# Side-chain chemistry at a nanobody interface with HPr

A helical surface that mixes exposed hydrocarbon with charges of both signs poses a problem of balance. A binder gains by covering the nonpolar groups, but pays for any charge it removes from water without supplying a partner. The site considered here, on the phosphocarrier protein HPr from Mycoplasmatota, sets leucines, alanines and a phenylalanine among lysines and acidic residues.

Target sequence: MVTFSGTVIDKLGFHARPASKVAKLAAEFKSEVKIFTGEKSGNAKSIMNIMALGIKSGADFRFEITGEDENEAAKAIKDLIIAEKLILE

Starting nanobody (VHH) sequence: QGQLVESGGGLVQPGGSLRLSCADAGSIDDVDFLGWYRQAPGKERELVARIILGVRIEYADFVKGRFTISRDNAKSTLYLQMNSLKPEDTAMYYCAKGDLQGGKTTIAYWGQGTRVTVSA

A model of the two together, with the target as the first chain:
């Protein structure tokens, strides 16, 4: 299992555009991809699950990625959310 | 809108280099990937390289290490730098953009192609 965390800097939060891209990218991997905010969690391969978390600007989130391609998935998803300027790294 | 125009093809000797360009690929946020495909005479069109969601780059096994895909966001242009060219790289090269749905590639737009000929 690979994990990484971030704090949203986007003024709109973890909104539909980055959520859609994360879901599409995560779906390309065999690994399970879960996203957390506090006690809430969802399947990050589902835009509806990500949006239901309501992750707002300034909020913390965490990914947990488990599977045979977990390292590749984690790197790709982290690179995507940085490129979308959802977080700084 | 959505018109893809390739350029940079030509005749080159083995071991030579070419840089292919594809203009008007700037709507990357409207599609899941941008890529280069090729078709040699009598063969099916095959993937050469693609950029997925702006961050994941994939190369076909036969071109890895010799070709580099890249994009210039300011010019809305996709590139393929082709080095160490071989006669078997002779083909029509196409720029494409499209979507990924359930592990299946759907091409939304194809370019007209640019011819690459590698011959002594």
């Amino acid at each position: 299992m690979v994990t990484f965390s971030g704090t949203v800097i986007d003024k709109l939060g973890f909104h539909a555009r980055p959520a859609s891209k994360v879901a599409k990218l995560a779906a390309e991997f065999k690994s399970e991809v879960k996203i957390f905010t506090g006690e809430k969690s969802g399947n990050a391969k589902s835009i509806m699950n990500i949006m239901a978390l309501g992750i707002k600007s300034g909020a913390d989130f965490r990914f947990e990625i488990t599977g045979e391609d977990e390292n590749e998935a984690a790197k790709a998803i982290k690179d995507l959310i940085i490129a979308e300027k959802l977080i700084l790294e | 809108q959505g018109q893809l125009v390739e350029s940079g093809g030509g005749l080159v000797q083995p071991g030579g280099s070419l840089r292919l360009s594809c203009a008007d690929a700037g709507s990357i946020d409207d599609v899941d990937f941008l890529g280069w495909y090729r078709q040699a005479p009598g063969k099916e069109r095959e993937l050469v390289a693609r950029i997925i969601l702006g961050v994941r780059i994939e190369y076909a096994d036969f071109v890895k290490g010799r070709f580099t895909i890249s994009r210039d966001n300011a010019k809305s242009t996709l590139y393929l730098q082709m080095n160490s060219l071989k006669p078997e790289d002779t083909a029509m090269y196409y720029c494409a953009k499209g979507d990924l749905q359930g592990g299946k590639t759907t091409i939304a737009y194809w370019g007209q192609g640019t011819r690459v000929t590698v011959s002594a």

All structures and effects reported here come from computational prediction, not measurement. Residues are numbered sequentially along each chain, without an antibody numbering scheme.

In the starting model, binder D32 in CDR1 forms a salt bridge with target K24. In CDR2, L53 lies against target K21, K24 and L25, V55 against target D79 and L80, and R56 against target F29. L100 in CDR3 rests on target E28. Each round modifies the best design so far, the incumbent, and is compared with it.

## CDR1 and CDR2 around target K24

In round 1, the sequence containing D32M is predicted to bind the target more loosely. Binder D32 both touches target K24 and pairs with its charge. Methionine offers only nonpolar contact, and the variant cannot be placed reliably on HPr, which suggests that the charge pairing matters.

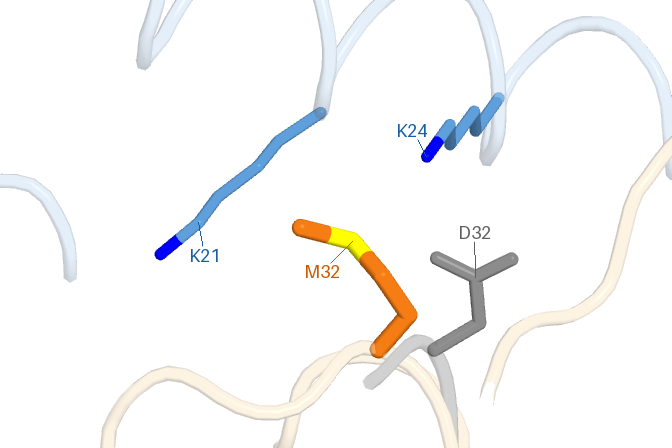
D32M is shown near target K21 and K24, with the old side chain in gray, the new one in orange and target residues in blue. Here and below, any dashes link polar atoms that lie close in one sampled model; the text goes by what most predictions agree on, which may be fewer bonds.

The round 2 variant, carrying D29P and L53T, is predicted to show weaker binding than the incumbent. Binder D29 only grazes target R17 and K21, whereas L53 sits against target K21, K24 and L25. The variant has no dependable bound arrangement. Proline may constrain CDR1 and threonine offers less nonpolar surface, but their effects cannot be separated.

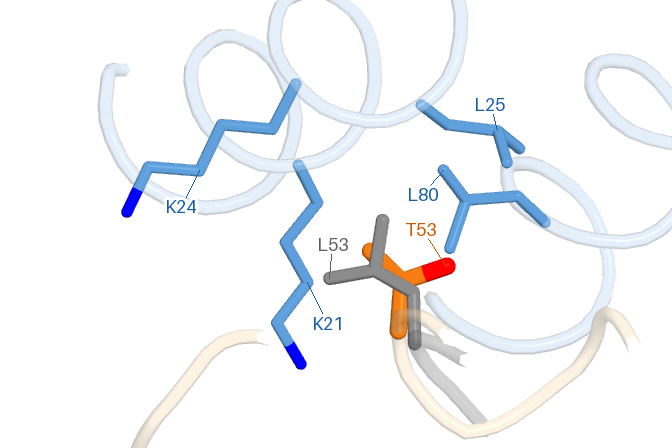
L53T is shown with target K21, K24, L25 and L80.

What is modeled in round 3 is D32I, and it appears to impair predicted binding. Isoleucine cannot reproduce the salt bridge to target K24, and the binder's placement becomes uncertain. A branched hydrophobic residue fails as the flexible methionine does, pointing to the missing carboxylate as the common cause.

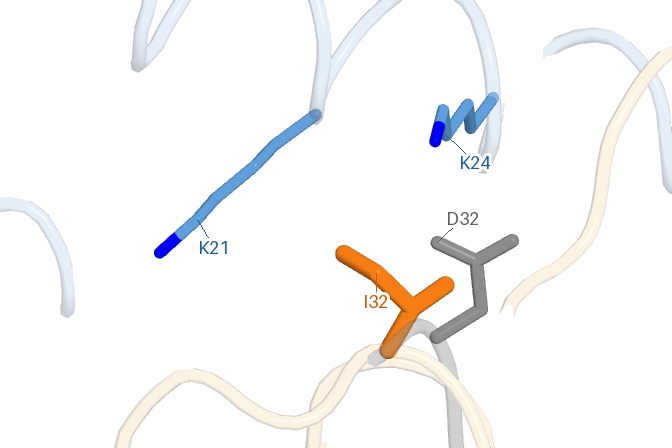
D32I is shown beside target K21 and K24.

If D32K and L100K are applied together, as in round 4, binding is expected to go down. The first puts a positive charge where aspartate pairs with target K24, and the second replaces the leucine on target E28. No convincing complex emerges. Repulsion from target K24 is plausible, although this round isolates neither substitution.

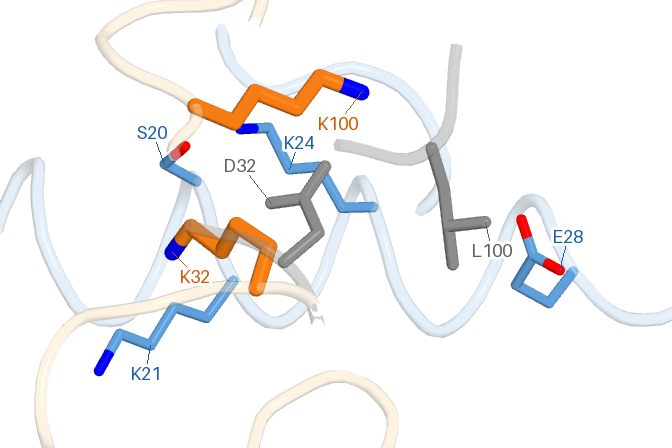
D32K and L100K are shown with target S20, K21, K24 and E28, with the variant superposed on the earlier design's pose.

Round 5 examines L53E, and predicted binding is diminished by it. Target K21 and K24 might seem to invite an acid, but the glutamate variant finds no well-defined position. The leucine probably uses the hydrocarbon stems of these lysines, together with target L25, as a nonpolar surface that suits a carboxylate poorly.

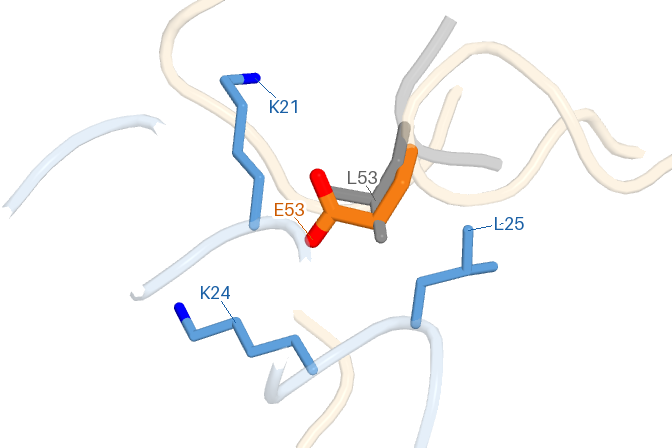
L53E is shown with target K21, K24 and L25.

## CDR3 and CDR2 along the target helices

Introduced alone in round 6, L100K is a setback for predicted binding. Binder L100 leans on target E28, and although lysine could in principle pair with that acid, the variant yields no trustworthy complex. The contact seems to depend on the shape and nonpolar surface of leucine. The starting design remains the incumbent.

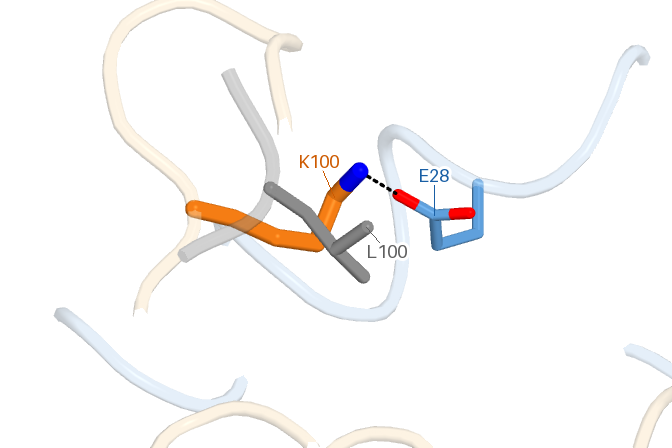
L100K is shown next to target E28.

In round 7, the sequence containing T105S is predicted to bind more tightly. Neither threonine nor serine at this CDR3 position keeps a steady contact with HPr, so the contacts do not explain the gain. Removing a methyl group may influence the conformation of the loop. T105S is carried forward.

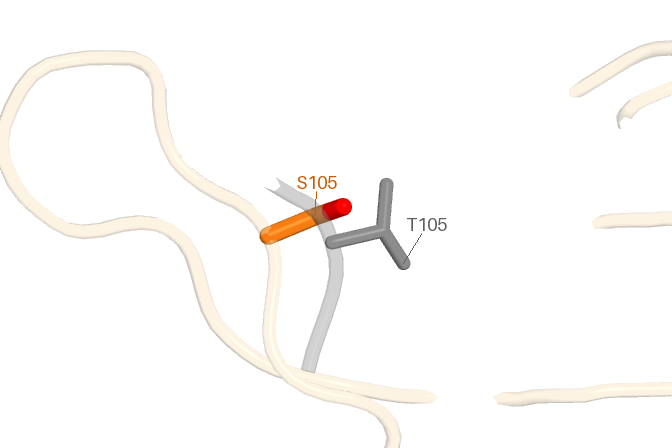
T105S is shown with no target residue close enough to draw.

The I52Y variant of round 8 is expected to bind much more weakly than the new incumbent. Binder I52 in CDR2 rests against target E28, whereas the tyrosine variant has no reliable placement. A long, rigid aromatic side chain may not fit the space that isoleucine occupies.

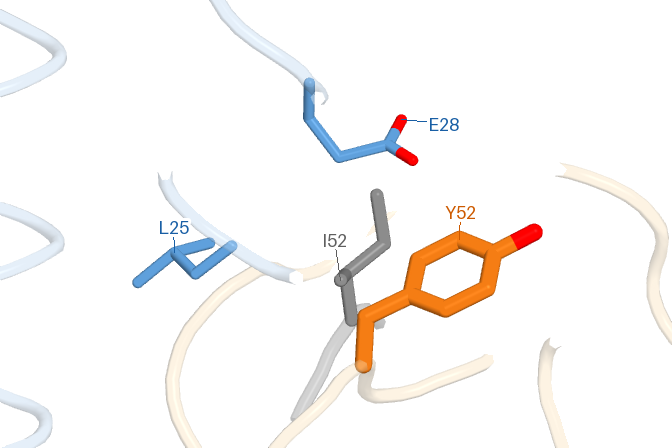
I52Y is shown with target L25 and E28.

Round 9 models V55F, which appears to impair predicted binding severely. In the incumbent, V55 nestles against target L25, D79 and L80. Phenylalanine keeps the position hydrophobic, yet the bound geometry becomes uncertain, suggesting that there is little room for additional bulk.

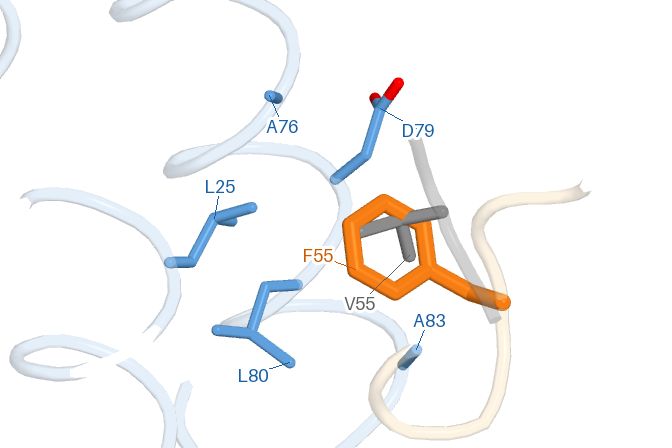
V55F is shown among target L25, A76, D79, L80 and A83.

If I52R is applied, in round 10, binding is expected to fall sharply. Exchanging the isoleucine contact with target E28 for a potential salt bridge produces no credible complex. Arginine and tyrosine are both longer and more polar than isoleucine, so binder position 52 seems to prefer a compact aliphatic residue.

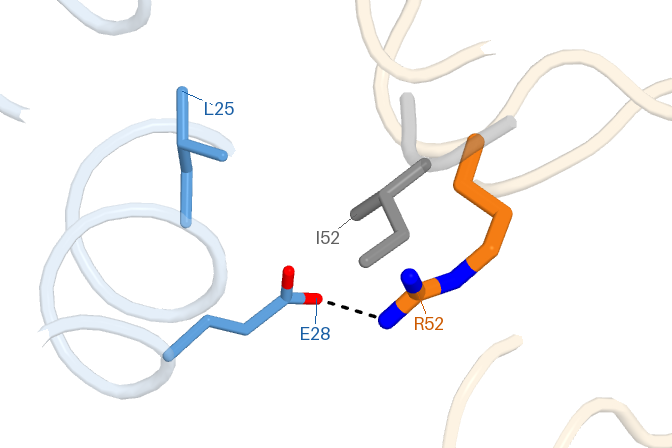
I52R is shown beside target L25 and E28.

Round 11 examines S105I, and modeled binding is greatly diminished. Binder S105 has no persistent target contact, and the isoleucine variant cannot be positioned with confidence. Contacts again offer no explanation, but the preference for serine over threonine or isoleucine is consistent with a loop that favors a small, unbranched residue. Serine stays.

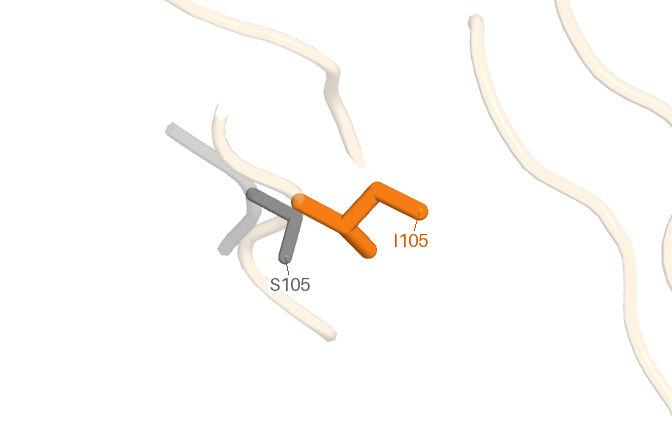
S105I is shown without target residues, as none lies near enough.

Introduced in round 12, L53F is a large improvement for predicted binding. Phenylalanine keeps the contacts of leucine with target K21, K24 and L25 and also reaches target L80. Elsewhere, binder D29 gains a salt bridge with target R17. The broader ring probably covers the nonpolar patch between the helices more completely, in keeping with the poor results for the threonine and glutamate variants. This design becomes the incumbent.

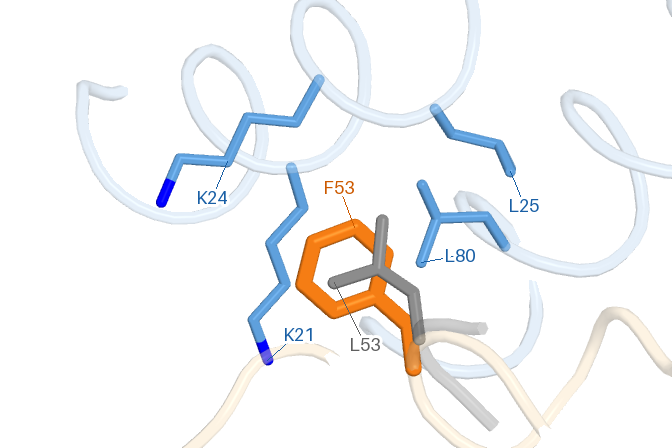
L53F is shown with target K21, K24, L25 and L80.

In round 13, the sequence containing V55K is predicted to bind far more loosely. Valine touches target D79 and L80, whereas lysine lies against target A83 and forms no salt bridge with target D79. Binder F53 loses target L25 and L80, and binder D29 loses its pairing with target R17.

CDR3 does gain contacts, with L100 meeting target K24 and the backbones of G102 and G103 hydrogen bonding to target E28. These apparently cannot compensate for the retreat of CDR2 from the hydrophobic patch, and valine is retained.

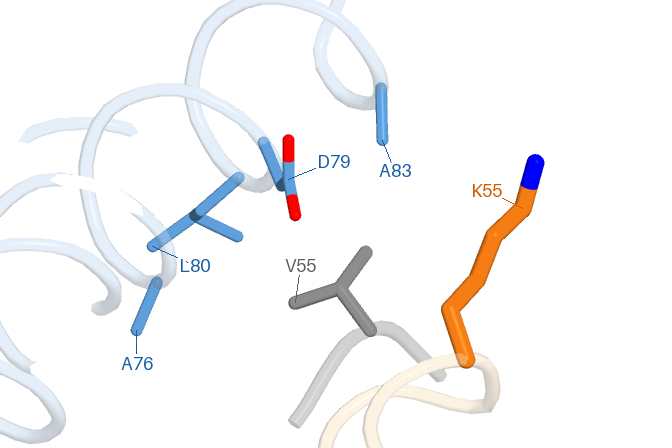
V55K is shown with target A76, D79, L80 and A83.

## The hydrophobic patch and its rim

The L100G variant of round 14 is predicted to show much weaker binding than the incumbent. Glycine removes the side chain that covers target E28, and the model no longer settles on a clear complex. Both lost packing and greater CDR3 flexibility could contribute.

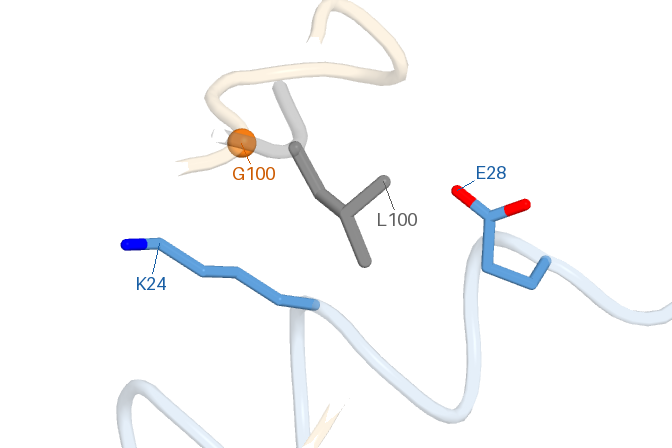
L100G is shown near target K24 and E28.

Round 15 models I28F together with R56Y, and the pair appears to enhance predicted binding. Binder position 28 has no stable target contact before or after. In the incumbent, R56 lies against target L25 and F29 and forms a salt bridge with target E72. Tyrosine keeps the nonpolar contacts and adds target A76, while that salt bridge disappears, as does the one between binder D29 and target R17.

Wider nonpolar coverage may outweigh these ion pairs, but an indirect contribution from I28F cannot be excluded. Both substitutions are carried forward.

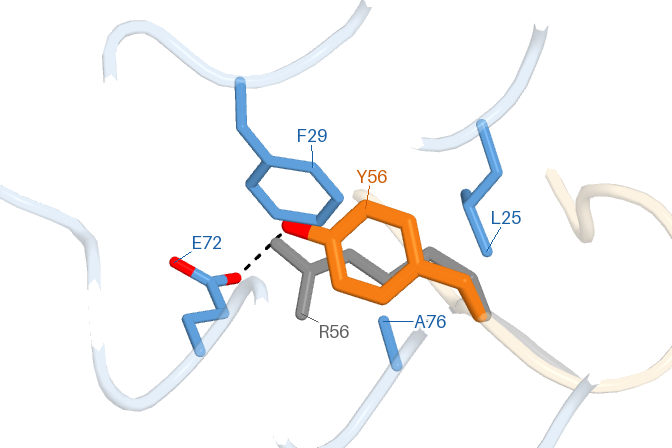
R56Y is shown with target L25, F29, E72 and A76.

If L100V is applied, in round 16, binding is expected to go down. Valine touches target K24 in place of target E28. Binder I52 picks up contact with target E28, while binder D32 loses its packing against target K24. Taken with the lysine and glycine results, this suggests that position 100 needs both the reach and the hydrophobicity of leucine, which is kept.

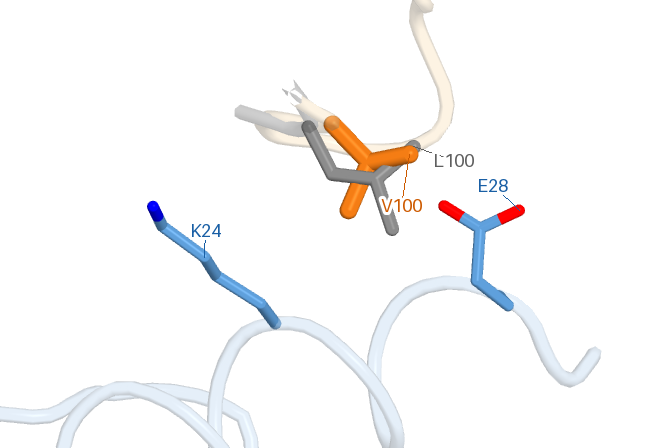
L100V is shown with target K24 and E28.

Round 17 examines the reversion F53L, and predicted binding is diminished. Leucine still meets target K21 and L25 but gives up target K24 and L80. The comparison supports the inference that the ring helps by spanning the patch, now with F28 and Y56 also present in the binder.

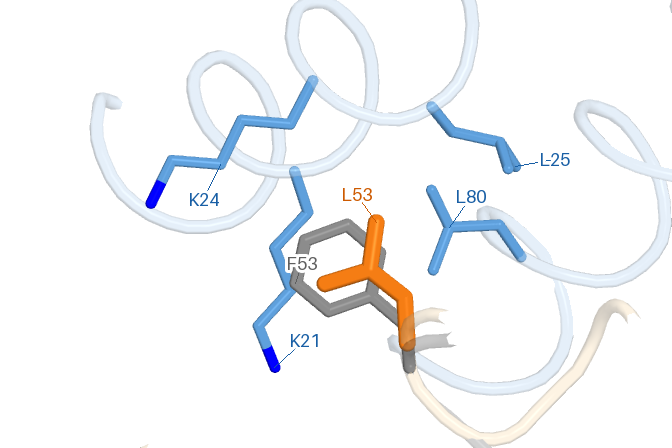
F53L is shown among target K21, K24, L25 and L80.

Introduced together in round 18, I52W and V55M are a major setback for predicted binding. In the incumbent, I52 only brushes target L25 and E28, while V55 sits on target D79 and L80. The variant lacks a dependable binding geometry. Crowding would agree with earlier results at both positions, although neither substitution can be blamed individually.

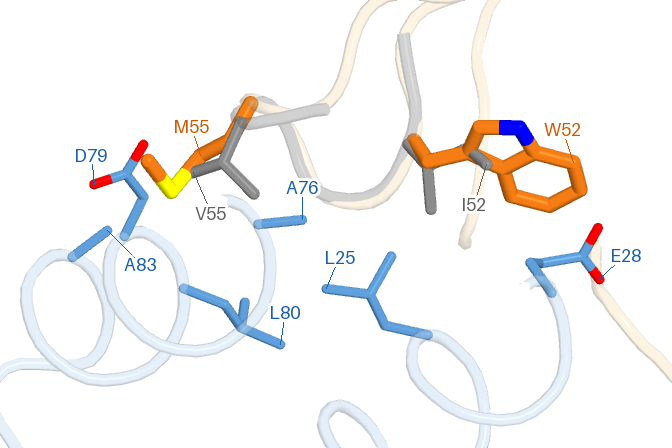
V55M and I52W are shown with target L25, E28, A76, D79, L80 and A83.

In round 19, the sequence containing F53D and G103F is predicted to bind far more loosely, and it adopts a different pose. Where F53 covers target K21, K24, L25 and L80, aspartate instead touches and hydrogen bonds to target S20. Binder G103 only skims target A27 and E28, whereas phenylalanine there lies against target M48, M51 and A52. Removing an aromatic anchor from CDR2 while adding one to CDR3 may redirect the binder, but the separate effects are unresolved. Neither substitution is kept.

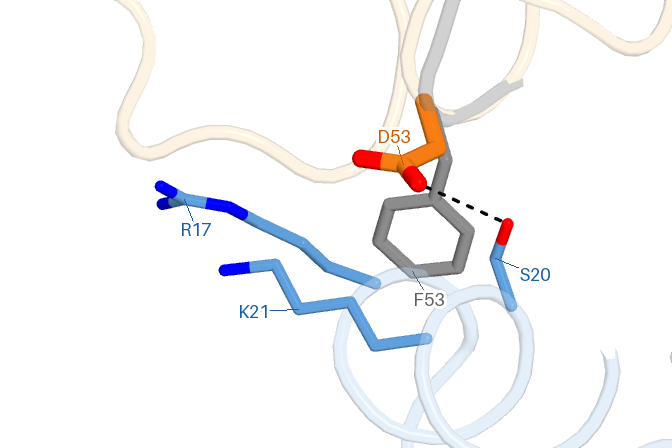
F53D is shown with target R17, S20 and K21, with the old binder superposed on the new pose.

## The assembled interface

The best design overall is that of round 15, which carries I28F, L53F, R56Y and T105S. Its interface is modeled with confidence, and its predicted binding is far better than that of the starting nanobody.

Final sequence: QGQLVESGGGLVQPGGSLRLSCADAGSFDDVDFLGWYRQAPGKERELVARIIFGVYIEYADFVKGRFTISRDNAKSTLYLQMNSLKPEDTAMYYCAKGDLQGGKSTIAYWGQGTRVTVSA

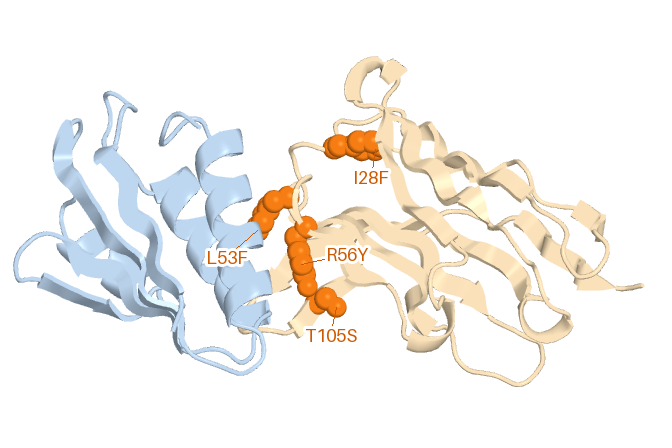
The whole final complex is shown with the target in pale blue, the binder in pale orange and side chains that differ from the start as orange spheres.

The predictions favor a binder that covers the hydrophobic patch with closely fitted CDR2 side chains. Phenylalanine at position 53 spans target K21, K24, L25 and L80, and a small valine at 55 sits on target D79 and L80. Tyrosine at 56 covers target L25, F29 and A76, although its benefit is seen only together with I28F.

Around this center, they favor aspartate at binder position 32 to pair with target K24, leucine at 100 against target E28, a compact isoleucine at 52 and a small serine at 105. The final model also has binder R50 in a salt bridge with target E28, and binder E58 close to that same negative charge, but neither position is tested.

The changes they disfavor are larger side chains at binder positions 52, 55 and 105, smaller or acidic ones at 53, a shortened or positively charged one at 100, and loss of the acid at 32. A nearby opposite charge on HPr is not sufficient reason to replace a nonpolar contact, since L53E, I52R, V55K and L100K each weaken predicted binding.